The target is an Immunity protein 35 domain-containing protein from an Armatimonadota bacterium, possibly just one domain of it. The binding site spans strands, helices and the loops between them.

Target sequence: MDETSPAVVGPVFRVTVPVTEKAAYDAVAEYLAHRTQHMELVIHQKPEFGLWIYYYQSAKYLRTHDISWALAGNGPILLDVTTGEAFLTGTAEPPAHYIAAYIRSRASKNGAVLGTDTMLGK

The binder is a 122-residue nanobody. Both chains are numbered sequentially, with no antibody numbering scheme.

Starting sequence: QVQLQESGGGLVQAGGSLRLSCAASGTISNILGMGWYRQAPGKEREFVATISKDGSTKYADSVKGRFTISRDNAKNTVYLQMNSLKPEDTAVYYCAVVKESAGHPLFIQVYWGQGTQVTVSS

The two are predicted to dock like this:
């Protein structure tokens, strides 16, 4: 019923395909450096079928456990390995919401390419 | 899903004391810290005090020496003892809980209570 908001925002940058882990990491790190005004970050990549998910957090928070240094609502960056496009997750829902929505959207496009009714119900 | 219930607000004369409580319930594993924020009429919400999982505390300069944050880990409840209250302490006080999200490394969720009014009369 709710079609008024996009699942993710972007693309906010693009990496040349075929995507390598180094090129993707460097692009994500550069994007986040600008977004966080060059806060020292730890970035952790988690793969999900054709999607590299980049979580990030304040290095100072991780070293000290002082929550006043923590980034909160720090939704991960989603990099689509097949297109090289990177997206922001939103802040109104947990990350799982945005990740699942992106994967469904990609599967819908891929289902249309494959041409089977069983993929689609949607 | 974390539910927060604040209590202990009210009307008090300047120089008086109040103790606020905030009980966390629901999915309360992986709590990294709890804290208090306040919002006076016409102003932005501001930091008051936090207590991290390891018991470390931090205070806004305007409340140091007058307010004390403490936590009962068994009850997942945080307290704010407010002494030597001043009219400028008048605000809605909000409890906040920060926790790690399972399956989403480095992502921190913040949950807010609905707030409790503190009014300090001169």
């Amino acid at each position: 019923m709710d079609e008024t908001s996009p699942a993710v925002v972007g693309p906010v940058f693009r990496v040349t395909v075929p995507v390598t882990e180094k090129a993707a990491y460097d692009a994500v790190a550069e994007y986040l450096a600008h977004r966080t005004q060059h806060m020292e970050l730890v970035i952790h990549q988690k793969p999900e079928f054709g999607l590299w998910i980049y979580y990030y957090q304040s290095a100072k928070y991780l070293r000290t456990h002082d929550i006043s240094w923590a980034l909160a609502g720090n939704g991960p960056i989603l990099l689509d390995v097949t297109t090289g496009e990177a997206f922001l997750t939103g802040t109104a829902e947990p990350p799982a919401h945005y990740i699942a929505a992106y994967i469904r959207s990609r599967a819908s496009k891929n289902g249309a390419v494959l041409g089977t009714d069983t993929m689609l119900g949607k | 899903q974390v539910q927060l219930q604040e209590s202990g607000g009210g009307l008090v004369q300047a120089g008086g004391s109040l103790r606020l409580s905030c009980a966390a319930s629901g999915t309360i594993s992986n709590i990294l810290g709890m804290g208090w924020y306040r919002q006076a009429p016409g102003k932005e919400r501001e930091f008051v005090a936090t207590i991290s999982k390891d018991g470390s505390t931090k205070y806004a300069d305007s409340v140091k020496g007058r307010f004390t944050i403490s936590r009962d880990n068994a009850k997942n409840t945080v307290y704010l003892q407010m002494n030597s209250l001043k009219p400028e302490d008048t605000a809605v006080y909000y409890c906040a809980v920060v926790k790690e999200s399972a399956g989403h490394p480095l992502f921190i969720q913040v949950y807010w209570g609905q707030g409790t009014q503190v009014t300090v009369s001169s």

Every structure and outcome here is computed, and none has been tested in the laboratory. Each step makes substitutions in the binder and is compared with the running best.

## Step 1: I51L/F107E

What does I51L/F107E do to binding?

Prediction: It reduces binding, and the starting design stays.

Binder Ile51 in CDR2 only grazes target Ile67, while Phe107 in CDR3 rests on target Gly73, Asn74, Gly75 and Pro95. The variant has no reliable pose. Burying glutamate's charge there may be costly, though neither substitution is tested alone.

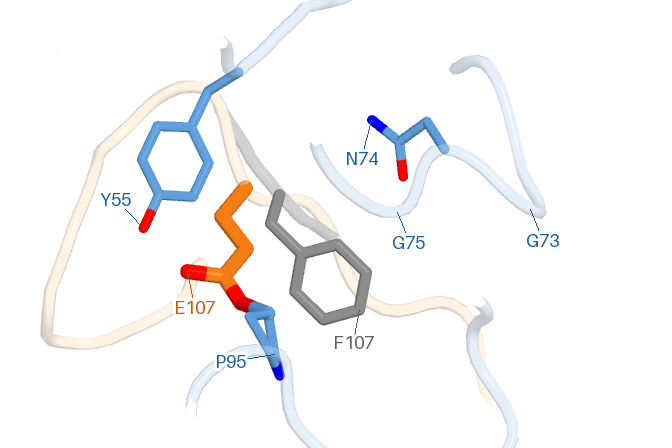
F107E beside target Tyr55, Gly73, Asn74, Gly75 and Pro95, with the old side chain gray, the new one orange and target residues blue. Here and below, any dashes link polar atoms that lie close in one sampled model; a bond that most other predictions lack is treated as absent in the text.

## Step 2: G33Y

Should I prioritize G33Y when choosing binders to make?

Prediction: No particular reason; binding is about the same, and the starting design stays.

Binder Gly33 in CDR1 hardly reaches target Ile67, whereas tyrosine packs against it, and binder His104 gains target His44. However, binder Thr50 leaves Ile67, and hydrogen bonds to target Ser68 and Tyr55 disappear. Gains and losses appear to cancel.

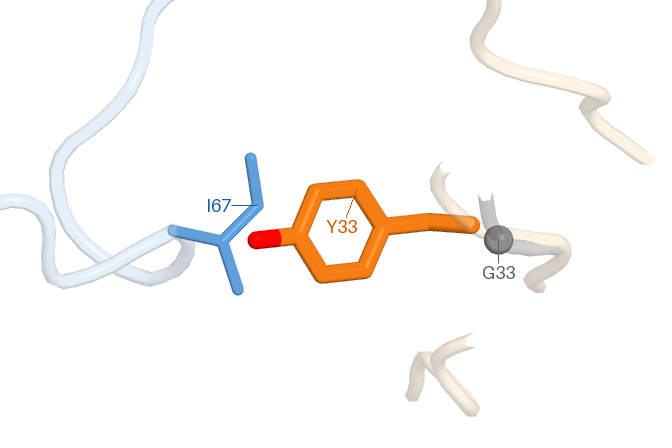
G33Y beside target Ile67, with the old binder laid onto the new pose.

## Step 3: G33V/L106I

Does G33V/L106I tighten or loosen the modelled complex?

Prediction: It loosens the complex, and is dropped.

Binder Leu106 in CDR3 nestles among target Val42, Tyr55, Tyr56, Gln57 and Leu62, its backbone hydrogen-bonding to Gln57 and Asn74. No trustworthy pose emerges for the variant. Isoleucine branches nearer the backbone and may fit this pocket poorly, although binder Val33 could also contribute.

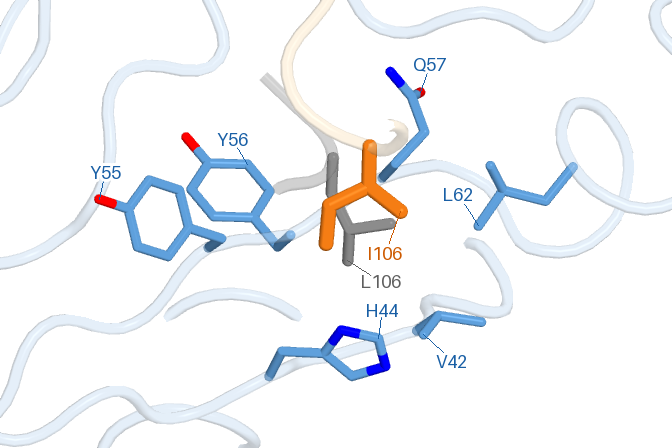
L106I among target Val42, His44, Tyr55, Tyr56, Gln57 and Leu62.

## Step 4: L106F/V110T

Suppose L106F/V110T were present. Would the nanobody be a poorer binder?

Prediction: Yes, a poorer one, so the starting design stays.

Binder Val110 in CDR3 only brushes target Ala72, so Leu106 has more to lose. The variant's placement is uncertain. Together with step 3, this suggests that the pocket selects for leucine's shape as well as its hydrophobicity.

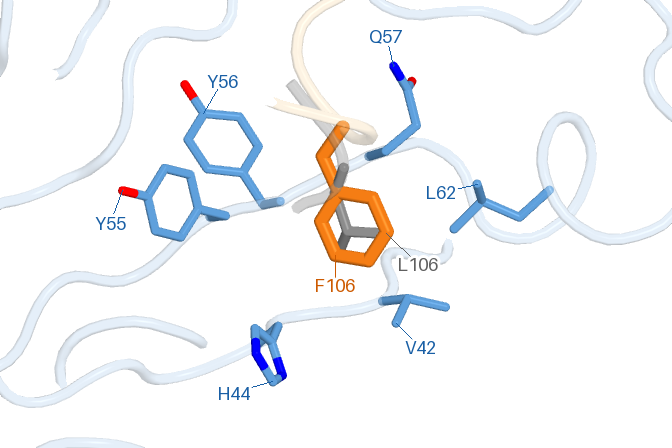
L106F among target Val42, His44, Tyr55, Tyr56, Gln57 and Leu62.

## Step 5: H104V/P105N

Does H104V/P105N reduce affinity for the target?

Prediction: Yes, affinity seems to decrease, and the pair is dropped.

In CDR3, binder His104 hydrogen-bonds to target Tyr55 and packs against Tyr55, Pro95 and Ala96. Binder Pro105 lies against target His44 and Tyr55. The variant finds no dependable pose, perhaps because it gives up both histidine's ring and proline's rigidity.

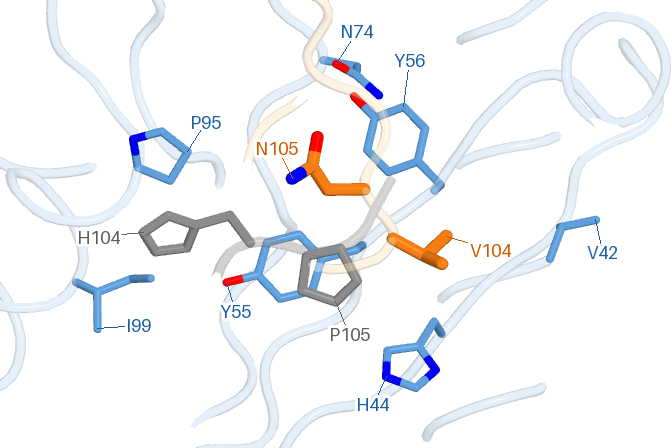
H104V/P105N near target His44, Tyr55 and Pro95, with the variant laid onto the earlier pose.

## Step 6: L32V/I108G

How does L32V/I108G affect binding?

Prediction: Binding is reduced, and the starting design stays.

Binder Leu32 in CDR1 skims target Tyr61 and Ile67. Binder Ile108 in CDR3 packs against target Tyr61 and Ala72, with backbone hydrogen bonds to Gly73 and Asn74. The variant cannot be placed reliably. Glycine removes a side chain and adds flexibility, making it the likelier cause.

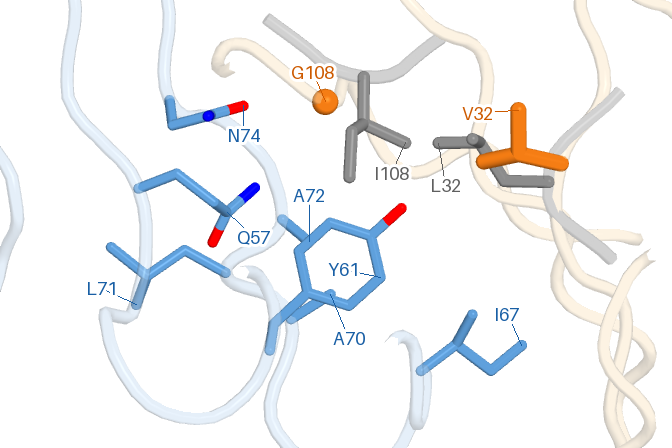
L32V/I108G near target Tyr61, Ile67, Ala72 and Asn74.

## Step 7: T50D/F107H

Does T50D/F107H deserve priority?

Prediction: No, binding falls, and the pair is set aside.

Binder Thr50 in CDR2 contacts target Ile67, a hydrophobic partner ill-suited to aspartate. Histidine also puts a more polar ring where binder Phe107 meets target Pro95. With no convincing pose, either could be responsible.

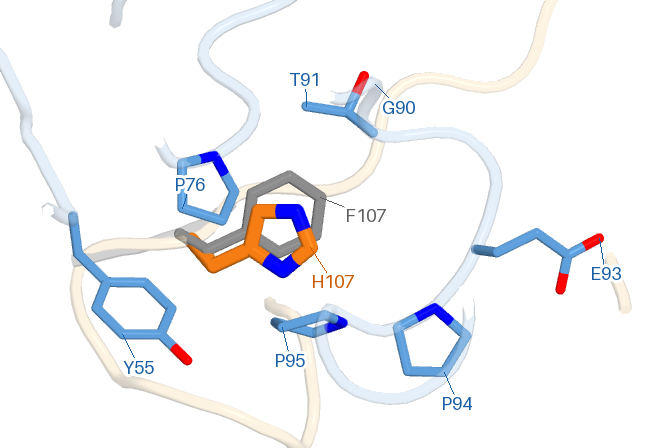
F107H near target Tyr55, Thr91, Pro94 and Pro95.

## Step 8: F107T

In the computational model, does F107T tighten or loosen the complex?

Prediction: It tightens the complex, and becomes the running best.

Binder Thr107 keeps target Pro95 and adds Thr91, giving up phenylalanine's packing on Gly73, Asn74 and Gly75. Hydrogen bonds to target Ser68 and Tyr55 also go, so the contacts alone do not explain the gain. A compact, uncharged side chain may simply sit more easily here.

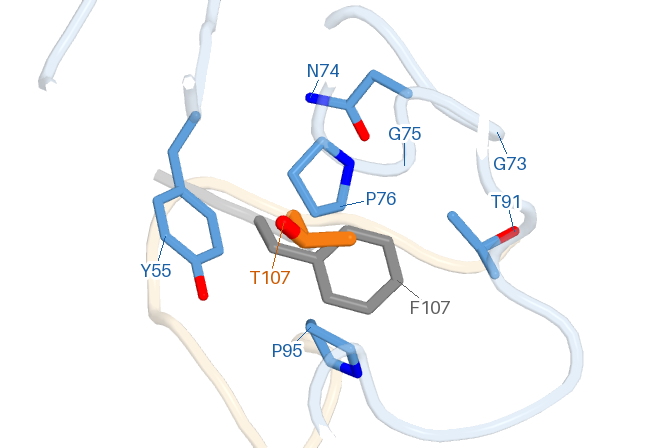
F107T among target Gly73, Asn74, Gly75, Thr91 and Pro95.

## Step 9: G33D/I108W

With G33D/I108W, would the nanobody bind more poorly?

Prediction: No, about as well as before, and the running best stays.

Binder Asp33 hydrogen-bonds to target Tyr61 and His65 and packs against His65 and Ile67. Binder Trp108 contacts target Tyr61 and Leu62, but loses Ala72 and the backbone bonds to Gly73 and Asn74. The pose shifts: binder Tyr37 engages target Asp66 and Ile67, while binder Thr50, Ser52 and Lys58 lose contacts. The new interactions seem to offset the losses.

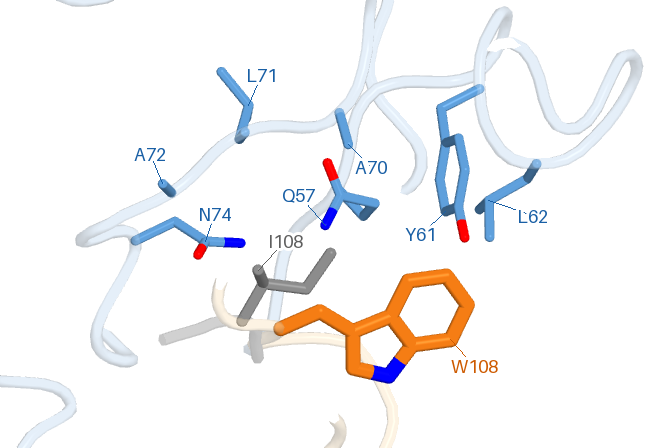
I108W among target Tyr61, Leu62, Ala72 and Asn74.

## Step 10: L32F/T50S

Does L32F/T50S lower affinity?

Prediction: Yes, affinity appears to drop, and neither substitution is kept.

Serine lacks the methyl group that may help binder Thr50 pack against target Ile67. Phenylalanine could also crowd the spot where binder Leu32 lightly touches the target. The pose is too uncertain to separate these possibilities.

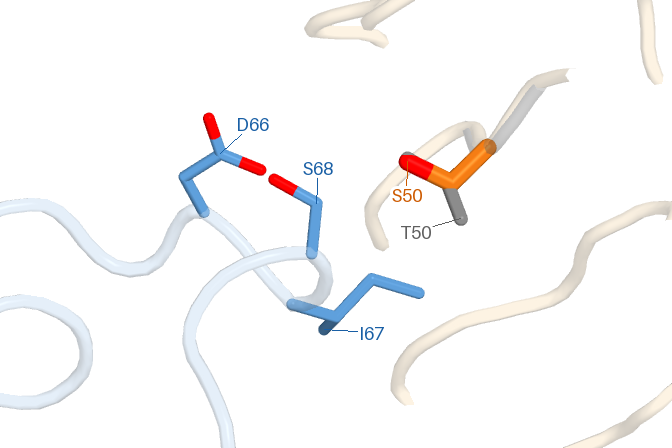
T50S near target Asp66, Ile67 and Ser68, with the variant laid onto the earlier pose.

## Step 11: I108S/Q109Y

What is the consequence of I108S/Q109Y for binding?

Prediction: Binding is greatly reduced, and the running best stays.

Serine offers little to replace binder Ile108's packing on target Tyr61 and Ala72. Next door, binder Gln109 both packs against and hydrogen-bonds to target Thr91, a fit tyrosine may not reproduce. No reliable pose remains, plausibly because adjacent anchors are disturbed together.

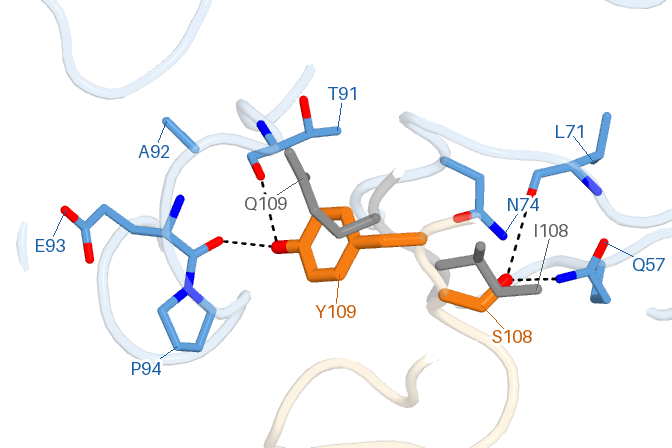
I108S/Q109Y near target Leu71, Asn74, Thr91 and Ala92.

## Step 12: V98L/G103Y

Should V98L/G103Y be a priority?

Prediction: Yes, binding rises, and this becomes the running best.

In CDR3, binder Val98 contacts target Ile67, and the longer leucine also reaches Ala72. Binder Gly103 scarcely meets target Pro94 and Pro95, whereas tyrosine packs on both; aromatic rings often pair well with proline. The pose shifts, costing binder Thr50 its packing and Ser52 its hydrogen bond with Ile67. The added nonpolar contact probably outweighs this.

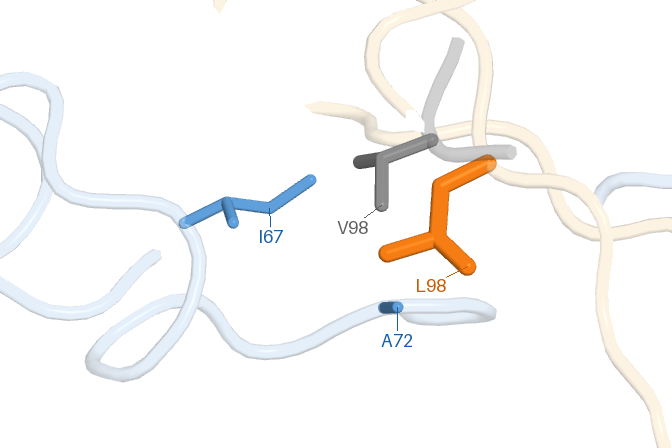
V98L beside target Ile67 and Ala72.

## Step 13: K58N/Y103V

Is the modelled complex tighter or looser with K58N/Y103V?

Prediction: Neither; it is about the same, and the running best stays.

In CDR2, binder Lys58's salt bridge to target Asp66 becomes a hydrogen bond from asparagine, with packing on Ser68 preserved. Binder Val103 keeps target Pro95 but loses Pro94, while binder Thr50 regains target Ile67. Neither the salt bridge nor the aromatic ring appears essential.

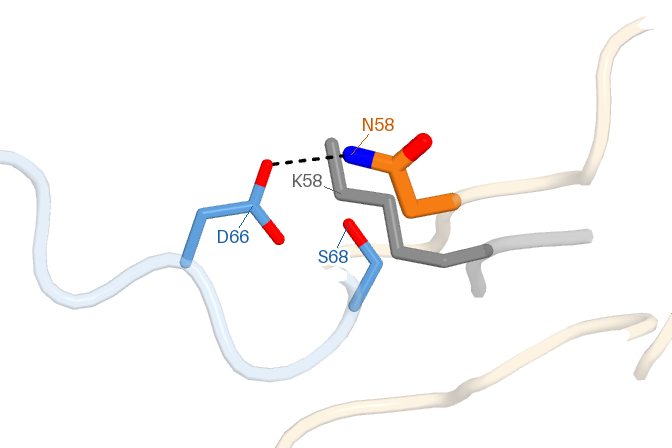
K58N beside target Asp66 and Ser68.

## Step 14: T50Y/V110R

Suppose the nanobody carried T50Y/V110R. Would it be a poorer binder?

Prediction: No, a better one, and it becomes the running best.

Binder Thr50 by now only grazes target Ile67, and tyrosine restores the packing. Binder Arg110 loses valine's contact with target Gly73, keeps Ala72 and the backbone bond to Thr91, and adds a salt bridge to Glu3. Arginine's long chain suits both packing and reaching a charge, but either substitution may supply the gain.

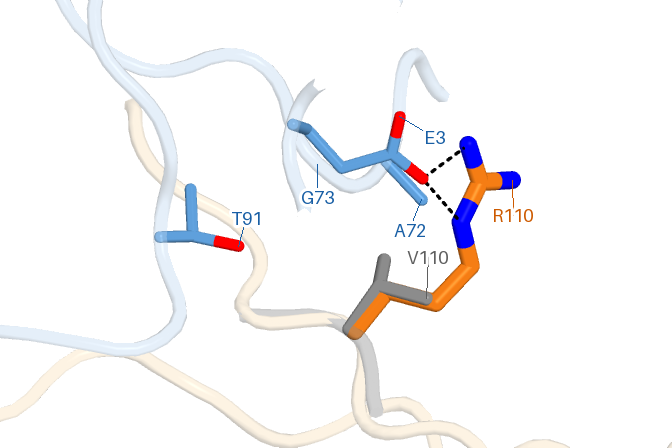
V110R among target Glu3, Ala72, Gly73 and Thr91.

## Step 15: Y50F/I108N

Does Y50F/I108N reduce affinity?

Prediction: Yes, affinity seems to decline, and the pair is dropped.

Binder Phe50 still packs against target Ile67. Binder Asn108 keeps isoleucine's backbone bonds and its contact with target Ala72, and adds a hydrogen bond to the Leu71 backbone, but loses Tyr61. Binder Lys58 leaves target Ser68, and binder Arg110 loses its bond to target Thr91. The new polar contact apparently cannot compensate.

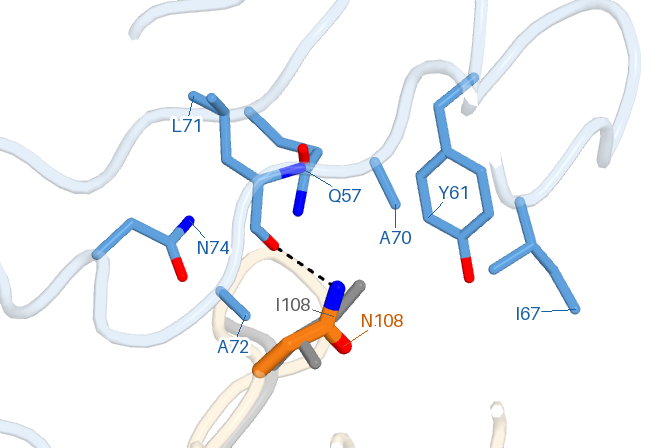
I108N among target Tyr61, Leu71, Ala72 and Asn74.

## Step 16: L98Y/R110H

What does L98Y/R110H mean for binding?

Prediction: Binding is much weaker, and the running best stays.

Both new side chains touch target Ala72, but binder Tyr98 loses Ile67. Binder His110, shorter than arginine and usually uncharged, loses the salt bridge to target Glu3 and the backbone bond to Thr91. Binder Trp112 also loses its hydrogen bond to Glu3. These combined losses plausibly explain the large drop.

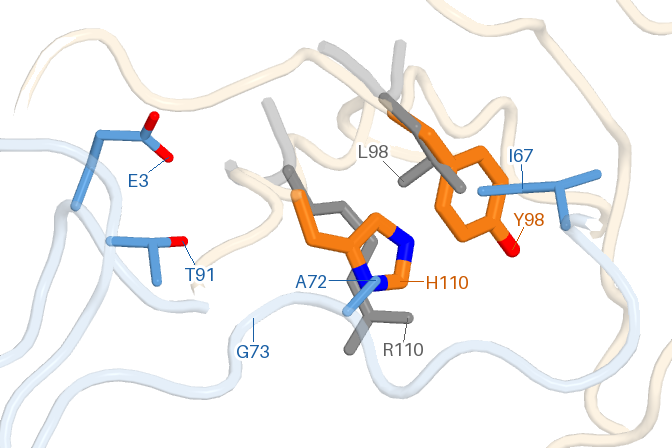
L98Y/R110H among target Glu3, Ile67, Ala72, Gly73 and Thr91.

## What this target wants

The best design comes from step 14 and carries T50Y/V98L/G103Y/F107T/V110R. It is predicted to bind far better than the starting design, with moderate confidence in the modelled interface.

Final sequence: QVQLQESGGGLVQAGGSLRLSCAASGTISNILGMGWYRQAPGKEREFVAYISKDGSTKYADSVKGRFTISRDNAKNTVYLQMNSLKPEDTAVYYCAVLKESAYHPLTIQRYWGQGTQVTVSS

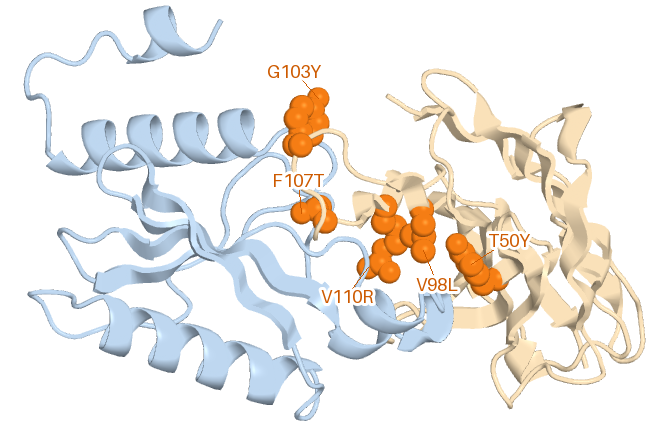
The final complex, with the target pale blue, the binder pale orange and side chains that differ from the start as orange spheres.

The predictions favor an interface carried by CDR3. Its core is binder Leu106, against target Tyr55, Tyr56, Gln57 and Leu62, and a large hydrophobic residue at binder position 108, against target Tyr61. With isoleucine there, backbone bonds hold target Gly73 and Asn74. Between them, position 107 favors compact threonine, the only improvement traced to a single substitution.

Around this core, the predictions favor nonpolar packing from binder Tyr50 and Leu98 on target Ile67, and from binder Tyr103 on target Pro94 and Pro95, though valine at 103 appears tolerable. They also favor keeping binder His104 against target Tyr55 and binder Gln109 against target Thr91, with a long, positive side chain at 110 reaching target Glu3.

They disfavor isoleucine or phenylalanine at binder position 106, glycine or small polar residues at 108, glutamate or histidine at 107, aspartate or serine at 50, and tyrosine at 98 with histidine at 110. Each of these cautions comes from paired substitutions, so the blame on any one residue remains an inference.